# A helical minibinder against a Bacillus coahuilensis competence protein

The starting design was a 63-residue minibinder with three helices, and it had no well-defined placement on its target, a competence protein from Bacillus coahuilensis (possibly just one domain of it). All structures and changes in binding described here were computed, and none was checked by experiment.

Starting design: DNIFLLVLALFMSNLSDLESALKAAEKELKEMEENGKSSKKFVEKIKHLIKFLKKQIKVMKKQ

Target: MKVMDELNKHTYAIGPAYHEDFTSMIYTNAGYYFSKHKPVELLDRFCHKFGNSYLGSITSVRKQLGYNKKTPIIISPEERLYCFPTISPDKYDCLWLFPKYILQQESDKSLVMFKNGHSLPLNCSYKTYKDQIQKSSHCLLMFTQRKSFQITIKNDEEEE

This is the structural model for those sequences.
Amino acid sequence: MKVMDELNKHTYAIGPAYHEDFTSMIYTNAGYYFSKHKPVELLDRFCHKFGNSYLGSITSVRKQLGYNKKTPIIISPEERLYCFPTISPDKYDCLWLFPKYILQQESDKSLVMFKNGHSLPLNCSYKTYKDQIQKSSHCLLMFTQRKSFQITIKNDEEEE
Amino acid sequence: DNIFLLVLALFMSNLSDLESALKAAEKELKEMEENGKSSKKFVEKIKHLIKFLKKQIKVMKKQ
Repeated sequence: MKVMDELNKHTYAIGPAYHEDFTSMIYTNAGYYFSKHKPVELLDRFCHKFGNSYLGSITSVRKQLGYNKKTPIIISPEERLYCFPTISPDKYDCLWLFPKYILQQESDKSLVMFKNGHSLPLNCSYKTYKDQIQKSSHCLLMFTQRKSFQITIKNDEEEE
Repeated sequence: DNIFLLVLALFMSNLSDLESALKAAEKELKEMEENGKSSKKFVEKIKHLIKFLKKQIKVMKKQ
């Protein structure tokens, strides 16, 4: 049985473990790992590696974009590390998905497909899934654009 | 023992595997409740899995 205490850059999903001793299942390109940490704890520990925190990311997204329910998490815009929950994070069955690794398709609306050929069944409606994809993409764009906007303003001032 | 197989069913996208996983999970739950050895927390986790599998099977039958 493989165990992991921290996420890595190749993590494509986090979900419930359905195990007596473990709380979370971590899905990566290298395999599936159990963890005793809750998904939010795993996300918070991962955020720390990039100078962020789970609560910091939640607060920033809520204040700047108004996404107050099922709020996406931006871990590192530079690494395109971001994720969203399929249902309330307070629910045991919550599945966290990383869009960086999602292969968009509409042939089977009951599952999410990943670029590595694996898939997971969705525990939310397809409409909710698409909304969460759009919300998380908007979050990444806005946090990336804020850096680009600051650079553009500085360049314009120098020209003048 | 069978818990690992139940977890693997979450990666399966076909109806037959999901139905087999549901049957195994229901059998496991019945045994856990009859012998009383499993923690209350673990029993609730298996109940959540059963609800999830039933929902996914229902979705797949509609396709």

Every substitution was made in the binder, and each mutant was compared with the parent sequence, meaning the best design up to that point. Substitutions came in groups, so their individual effects could only be inferred.

## The first loop and helix 3

The first mutant carried L10R and F11L in the loop after helix 1, with K45L and K55E in helix 3. The modelled interface deteriorated. Neither this mutant nor the starting design docked convincingly, so there were no contacts to explain the difference.

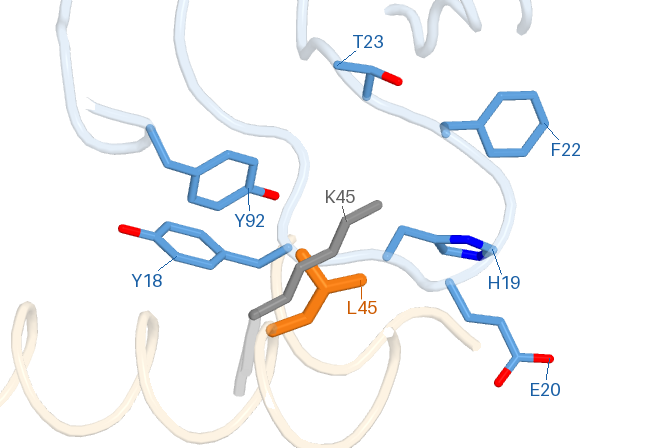
K45L near target Y18, H19, F22 and Y92, with the old side chain in gray, the new one in orange and target residues in blue. These views use one predicted model apiece and draw its polar contacts as dashes; the text follows the consensus of the predictions, so the two can differ.

With S13N, K54E, K55R and Q56H, the modelled interface improved greatly. A defined pose appeared, in which N13 lay against target L111 and H56 against target P121. R55 hydrogen-bonded to the backbone of target L122 and rested on target N123, while E54 made no lasting contact. Histidine's flat ring suits a proline surface, and arginine offers both reach and hydrogen-bond donors, so either may have helped. This mutant became the parent sequence.

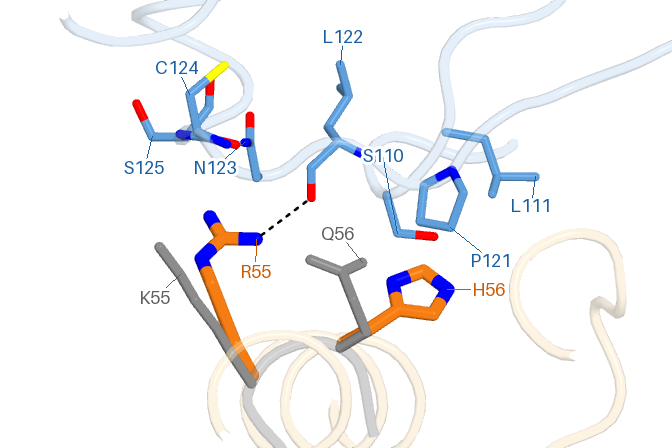
Q56H and K55R beside target L111, P121, L122 and N123.

## Helices 1 and 3 along the target's aromatic surface

Combining F4M, L49I, F52W and R55K made the modelled interface deteriorate sharply. In the parent, F4 had packed against target Y32 and F34, L49 against target Y18, and F52 against target P121 and N123. The mutant had no reliable pose. Tryptophan may have been too bulky at 52, and lysine lacks the guanidinium group with which arginine can engage a backbone.

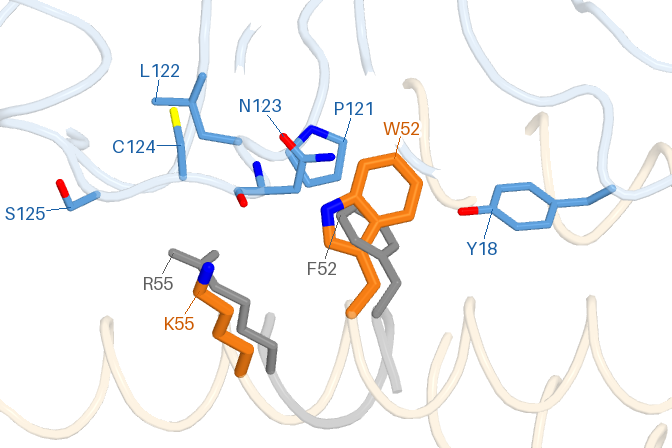
F52W and R55K with target Y18, P121, L122 and N123.

F4M, V7M, K45M and V59L also brought a large deterioration in the modelled interface, leaving the placement uncertain. V7 had touched target Y18 and M25, and V59 target S110. K45 had lain on target Y92 while hydrogen-bonding to the backbone of target H19 and F22. Methionine keeps much of lysine's greasy stem but has no amino group to donate those bonds.

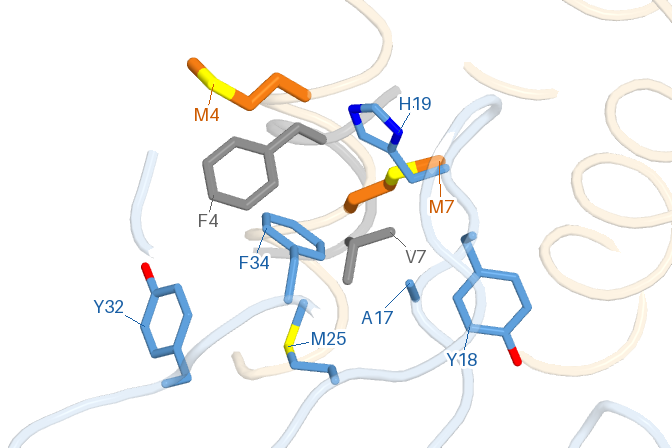
F4M and V7M overlaid on the parent's pose, near target Y18, M25, Y32 and F34.

The next mutant had V7I, S39D, H56Q and Q63M, and its modelled interface deteriorated severely. S39 had made no persistent contact, and Q63 had only grazed target D108, K109 and S110. Removing the H56 ring from target P121 was a plausible reason that the pose dissolved, although V7I also altered a contacting residue.

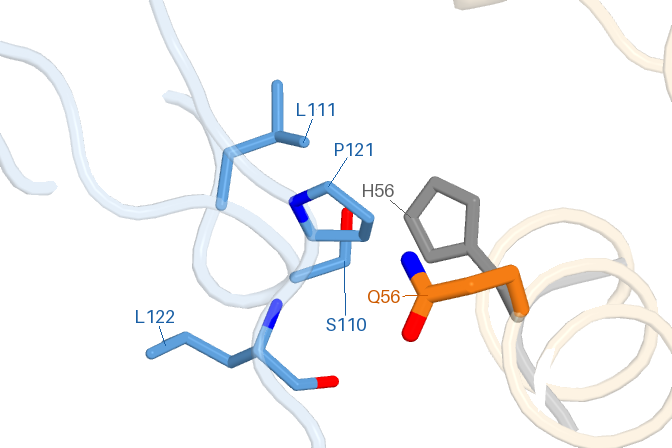
H56Q next to target S110, L111, P121 and L122.

A steep deterioration of the modelled interface followed F4L, F11L, K45R and L49I. All these positions had touched the target, with F11 lying on target Y27, Y32 and L120, and no dependable pose remained. The changes look conservative, but leucine lacks an aromatic face, arginine has a broader tip than lysine, and isoleucine branches closer to the backbone than leucine.

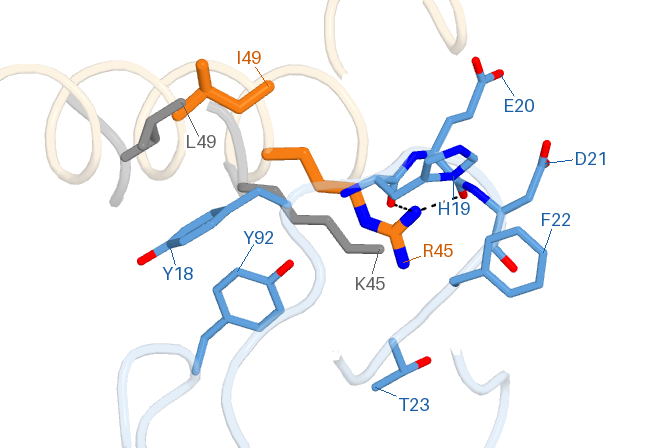
K45R and L49I beside target Y18, H19, F22 and Y92.

For F4L, S39Y, F52V and R55M, the modelled interface deteriorated greatly. The binder gave up the rings that had met target F34 and P121, along with the side chain that had bonded to the target L122 backbone. Smaller or nonpolar replacements probably could not fill those roles, and the mutant found no settled position.

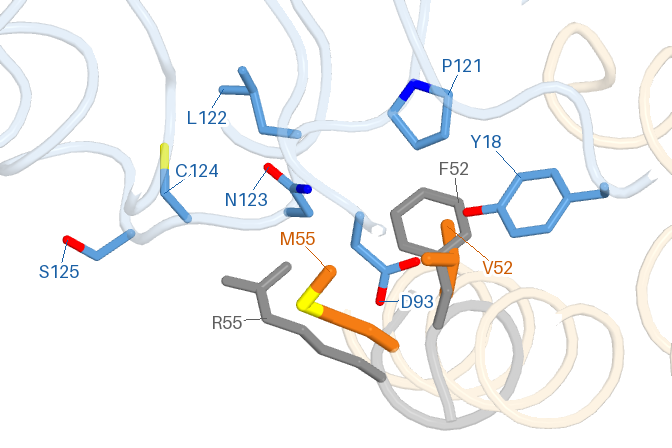
R55M and F52V near target Y18, P121, L122 and N123.

The modelled interface deteriorated with F4Y, K45P, R55K and Q63M. The binder still docked, but shifted. Y4 packed on target Y18 and hydrogen-bonded to target Y27. P45 touched target Y18 and H19 without lysine's hydrogen bonds, K55 lost steady contact, and M63 stayed peripheral.

Elsewhere, L5 reached target F34, and H48 and F52 reached target Y18, while F11 left target Y27 and Y32, and F42 left target H19. The new packing apparently did not repay the losses, and proline may also have strained helix 3.

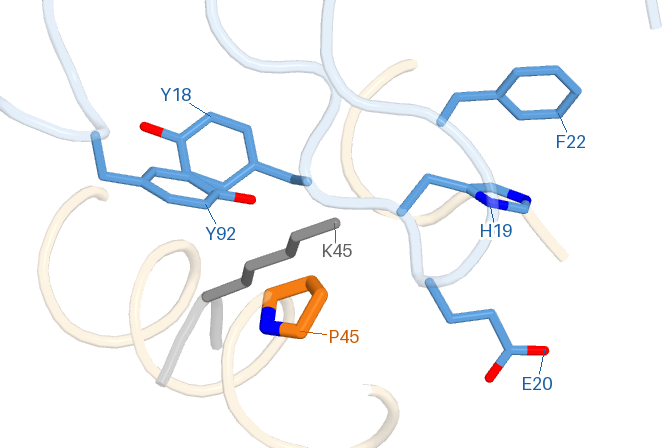
K45P with target Y18, H19, E20, F22 and Y92.

## The loop contacts and the target's Y18 to F22 stretch

F11M, F42L, K45D and F52E together caused the modelled interface to deteriorate heavily, with no clear pose. F42 had rested on target H19 and E20. Aspartate at 45 could not donate lysine's bonds to backbone carbonyls, and glutamate at 52 put a charge where a ring had covered target P121. The contribution of F11M could not be separated from these.

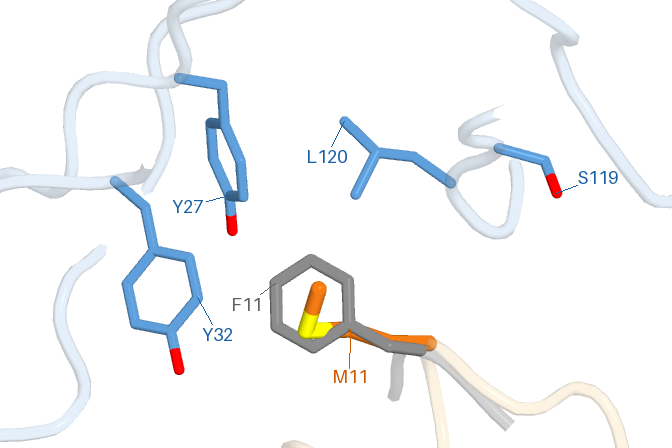
F11M overlaid on the parent's pose, near target Y27, Y32, S119 and L120.

When V7I, F11N, S20E and V59A were combined, the modelled interface improved substantially. I7 kept the contact with target M25 but not Y18, and A59 sat against both target S110 and L111. N11 gave up phenylalanine's packing and merely brushed target H118, while E20, in binder helix 2, made no regular contact.

The pose shifted, bringing F4 and H48 onto target Y18. F52 left target N123, and R55 lost its bond to the target L122 backbone. Smaller residues at 11 and 59 may have let the binder settle differently. Evidently the F11 ring and that R55 bond were dispensable in this arrangement, and V7I was tolerable. This mutant became the new parent sequence.

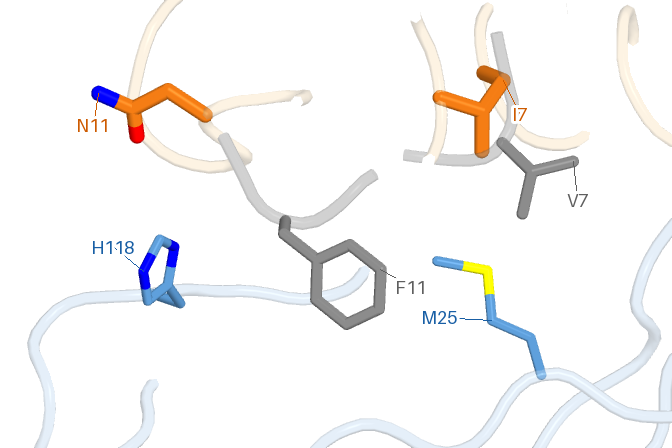
F11N and V7I near target M25 and H118, with the previous binder overlaid on the new pose.

## Around target Y18, Y32 and P121

With F4M, F42H, L49Y and F52T, the modelled interface deteriorated drastically. In the new parent, F4 touched target Y18, H19 and F34, F52 touched target Y18, L120 and P121, and L49 also lay on target Y18. The mutant thus reshaped several neighbors of one tyrosine, as well as the F42 contact with target H19 and E20, which could explain why it no longer docked reliably.

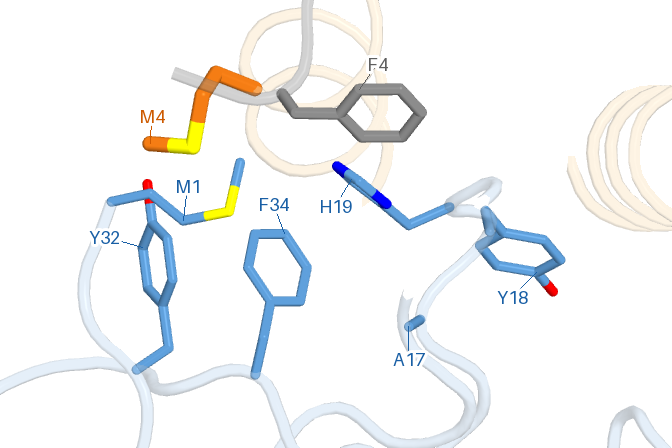
F4M beside target Y18, H19, Y32 and F34.

L10V, N13T, K45A and H56A produced a major deterioration of the modelled interface and an unresolved pose. The L10 backbone had hydrogen-bonded to target Y32, and N13 to the backbone of target G117. K45 had bonded to the target H19 backbone, while H56 had bonded to target S119 and packed on target L111 and P121. Alanine could supply neither the reach nor the polar groups at 45 and 56.

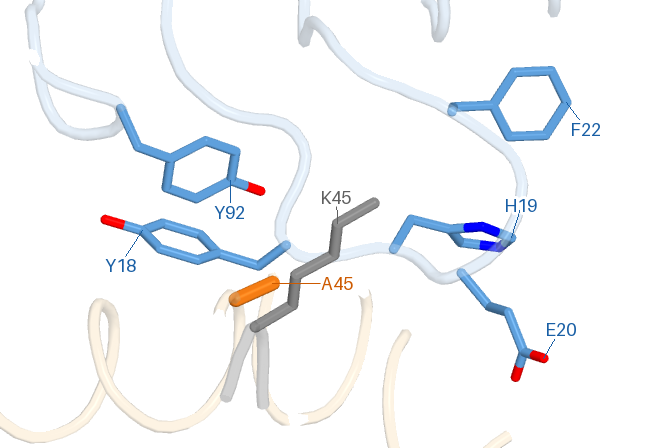
K45A near target Y18, H19, F22 and Y92.

The modelled interface again deteriorated strongly with S39T, L49P, F52Y and H56N, and the binder's placement became doubtful. S39 had only skimmed target E20. More likely causes were a proline within helix 3, an added hydroxyl near target L120 and P121, and the loss of the histidine ring at 56.

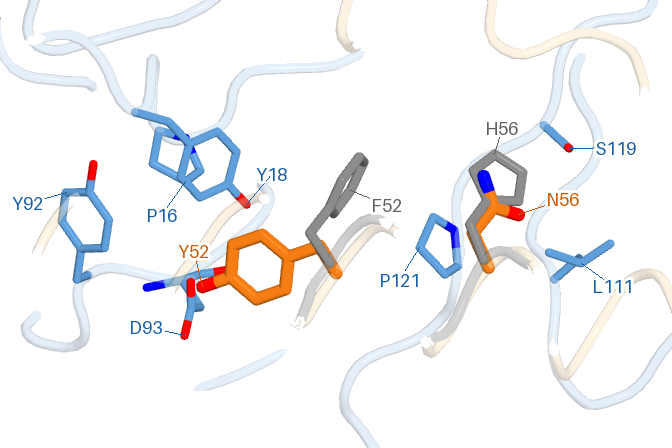
F52Y and H56N overlaid on the parent's pose, with target Y18, L111, S119 and P121.

Introducing F4M, L10F, N13L and F52M led to a pronounced deterioration of the modelled interface. In a shifted pose, M4, F10 and L13 all lacked stable contacts, and M52 retained only target P121. L8 also left target Y32, and H48 left target Y18. Extra hydrophobicity in the loop did not replace its hydrogen bonds, and flexible methionines seemed poor stand-ins for the rings.

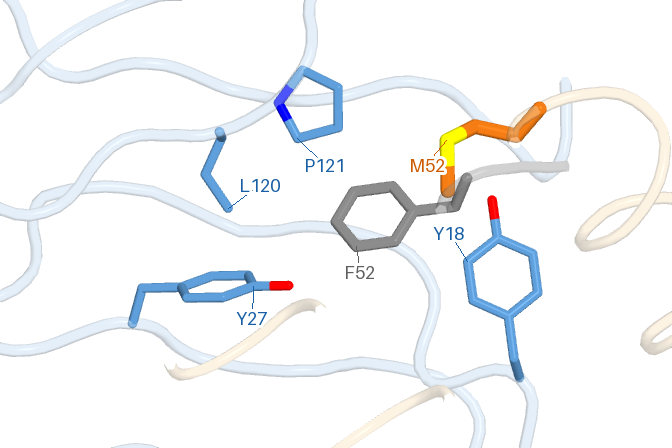
F52M with target Y18, Y27, L120 and P121.

After L10Q, K45G, L49V and F52Y, the modelled interface deteriorated greatly and no pose stood out. K45, L49 and F52 had all packed on target Y18. Glycine removed one of those side chains and valine shortened another, and both favor helices less than the residues they replaced. L10 had bonded through its backbone, so its contacts said little about the effect of glutamine.

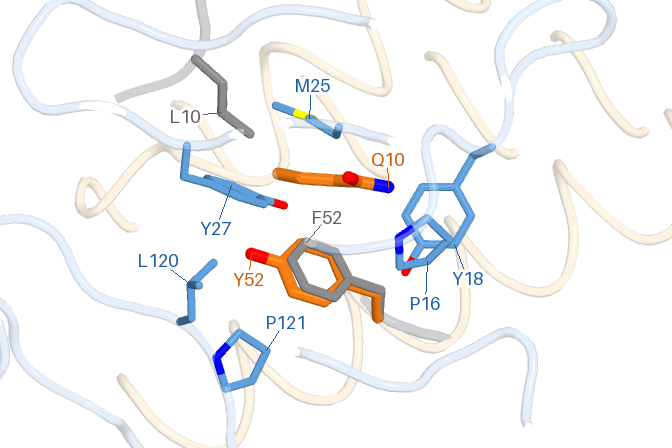
F52Y and L10Q overlaid on the parent's pose, near target Y18, M25, Y27 and P121.

F4L, L10W, A59L and Q63L made the modelled interface deteriorate steeply, without a trustworthy pose. Leucine removed the ring between target Y18, H19 and F34, while Q63 had been only loosely near target S107 and D108. Position 59 may have had little room beside target S110 and L111, since leucine there had also featured in an earlier mutant that lost its pose.

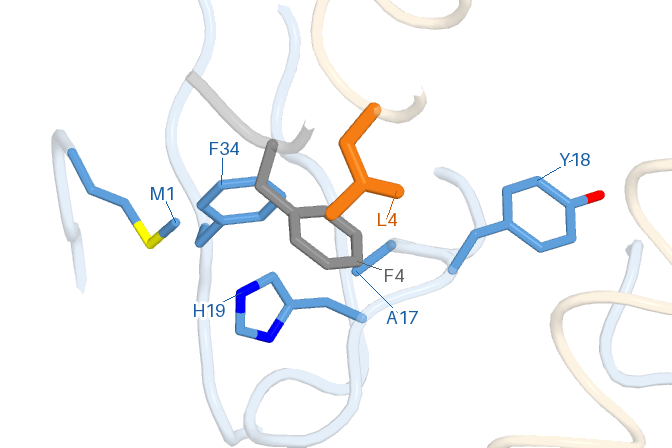
F4L beside target A17, Y18, H19 and F34.

## The patch from target F34 to Y92 and D93

For L5K, M12I, H48A and M60K, the modelled interface deteriorated by a wide margin. M12 had packed on target Y32 and used its backbone to bond to target S119, whereas I12 held neither contact. A48 still touched target Y18 but lost histidine's packing on target Y92 and D93 and its hydrogen bond to D93. Positions 5 and 60 had little or no contact before or after, making 12 and 48 the likelier causes.

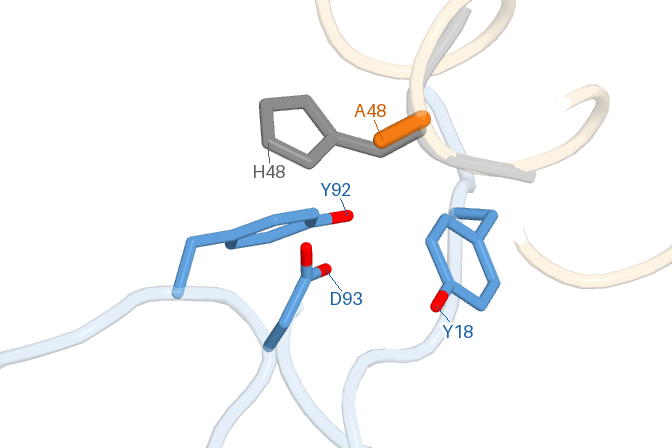
H48A with target Y18, Y92 and D93.

The combination of F4Y, L5F, F42Y and K45E gave a large deterioration in the modelled interface. Yet Y4 and Y42 preserved the phenylalanines' packing, Y4 added a hydrogen bond to the target Y18 backbone, and F5 had no stable contact. E45 stayed on target Y18 and Y92 but lost the bond to the target H19 backbone. Its negative charge may also have been unwelcome near target E20 and D93, though the contacts alone hardly explained so large a drop.

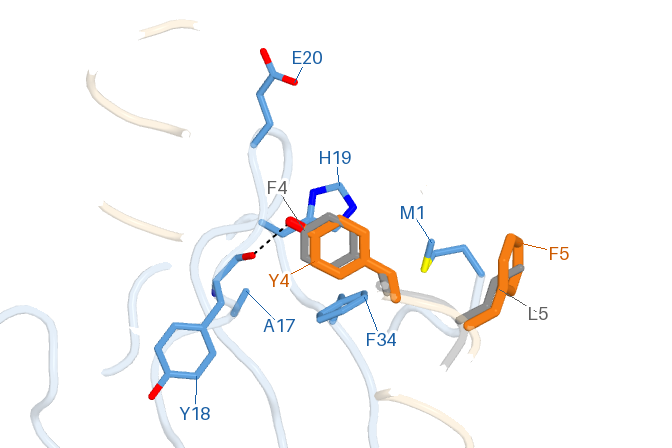
F4Y and L5F near target Y18, H19, E20 and F34.

## What the target wanted from a binder

The best design was the parent sequence carrying S13N, K54E, K55R and Q56H, followed by V7I, F11N, S20E and V59A. Its modelled interface was confidently placed and greatly improved over the start.

Final design: DNIFLLILALNMNNLSDLEEALKAAEKELKEMEENGKSSKKFVEKIKHLIKFLERHIKAMKKQ

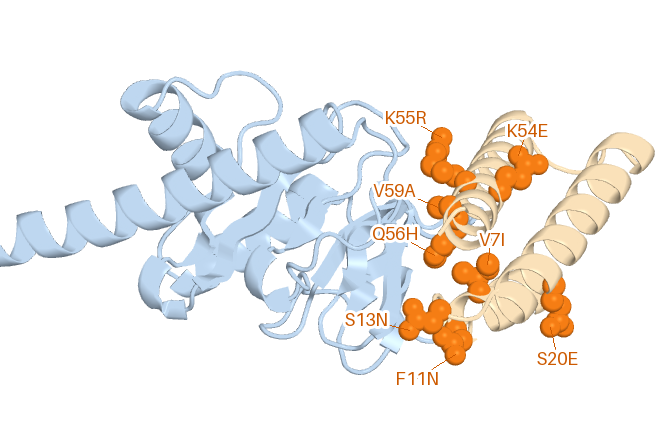
The final complex, with the target in pale blue, the binder in pale orange and side chains that differ from the start as orange spheres.

The predictions favored surrounding target Y18 with binder F4, K45, H48, L49 and F52. That meant phenylalanine at 4 and 52, leucine at 49, a lysine at 45 able to bond to the target H19 backbone, and a histidine at 48 reaching target Y92 and D93. Nearby, F42 covered target H19 and E20, and the aliphatic I7 and L8 met target M25, Y32 and F34.

In the loop, the predictions favored keeping L10 and M12, whose backbones bonded to target Y32 and S119, and a polar N13 bonding to target G117. Farther along helix 3, they favored R55 on target P121 and N123, a ring with hydrogen-bonding ability at H56, and a small A59 against target S110 and L111.

They disfavored mutants that replaced F4 or F52, even with other aromatics, changed K45, put proline in helix 3 or placed leucine at 59. Because no substitution was tested alone, these preferences were best supported as features of the whole interface.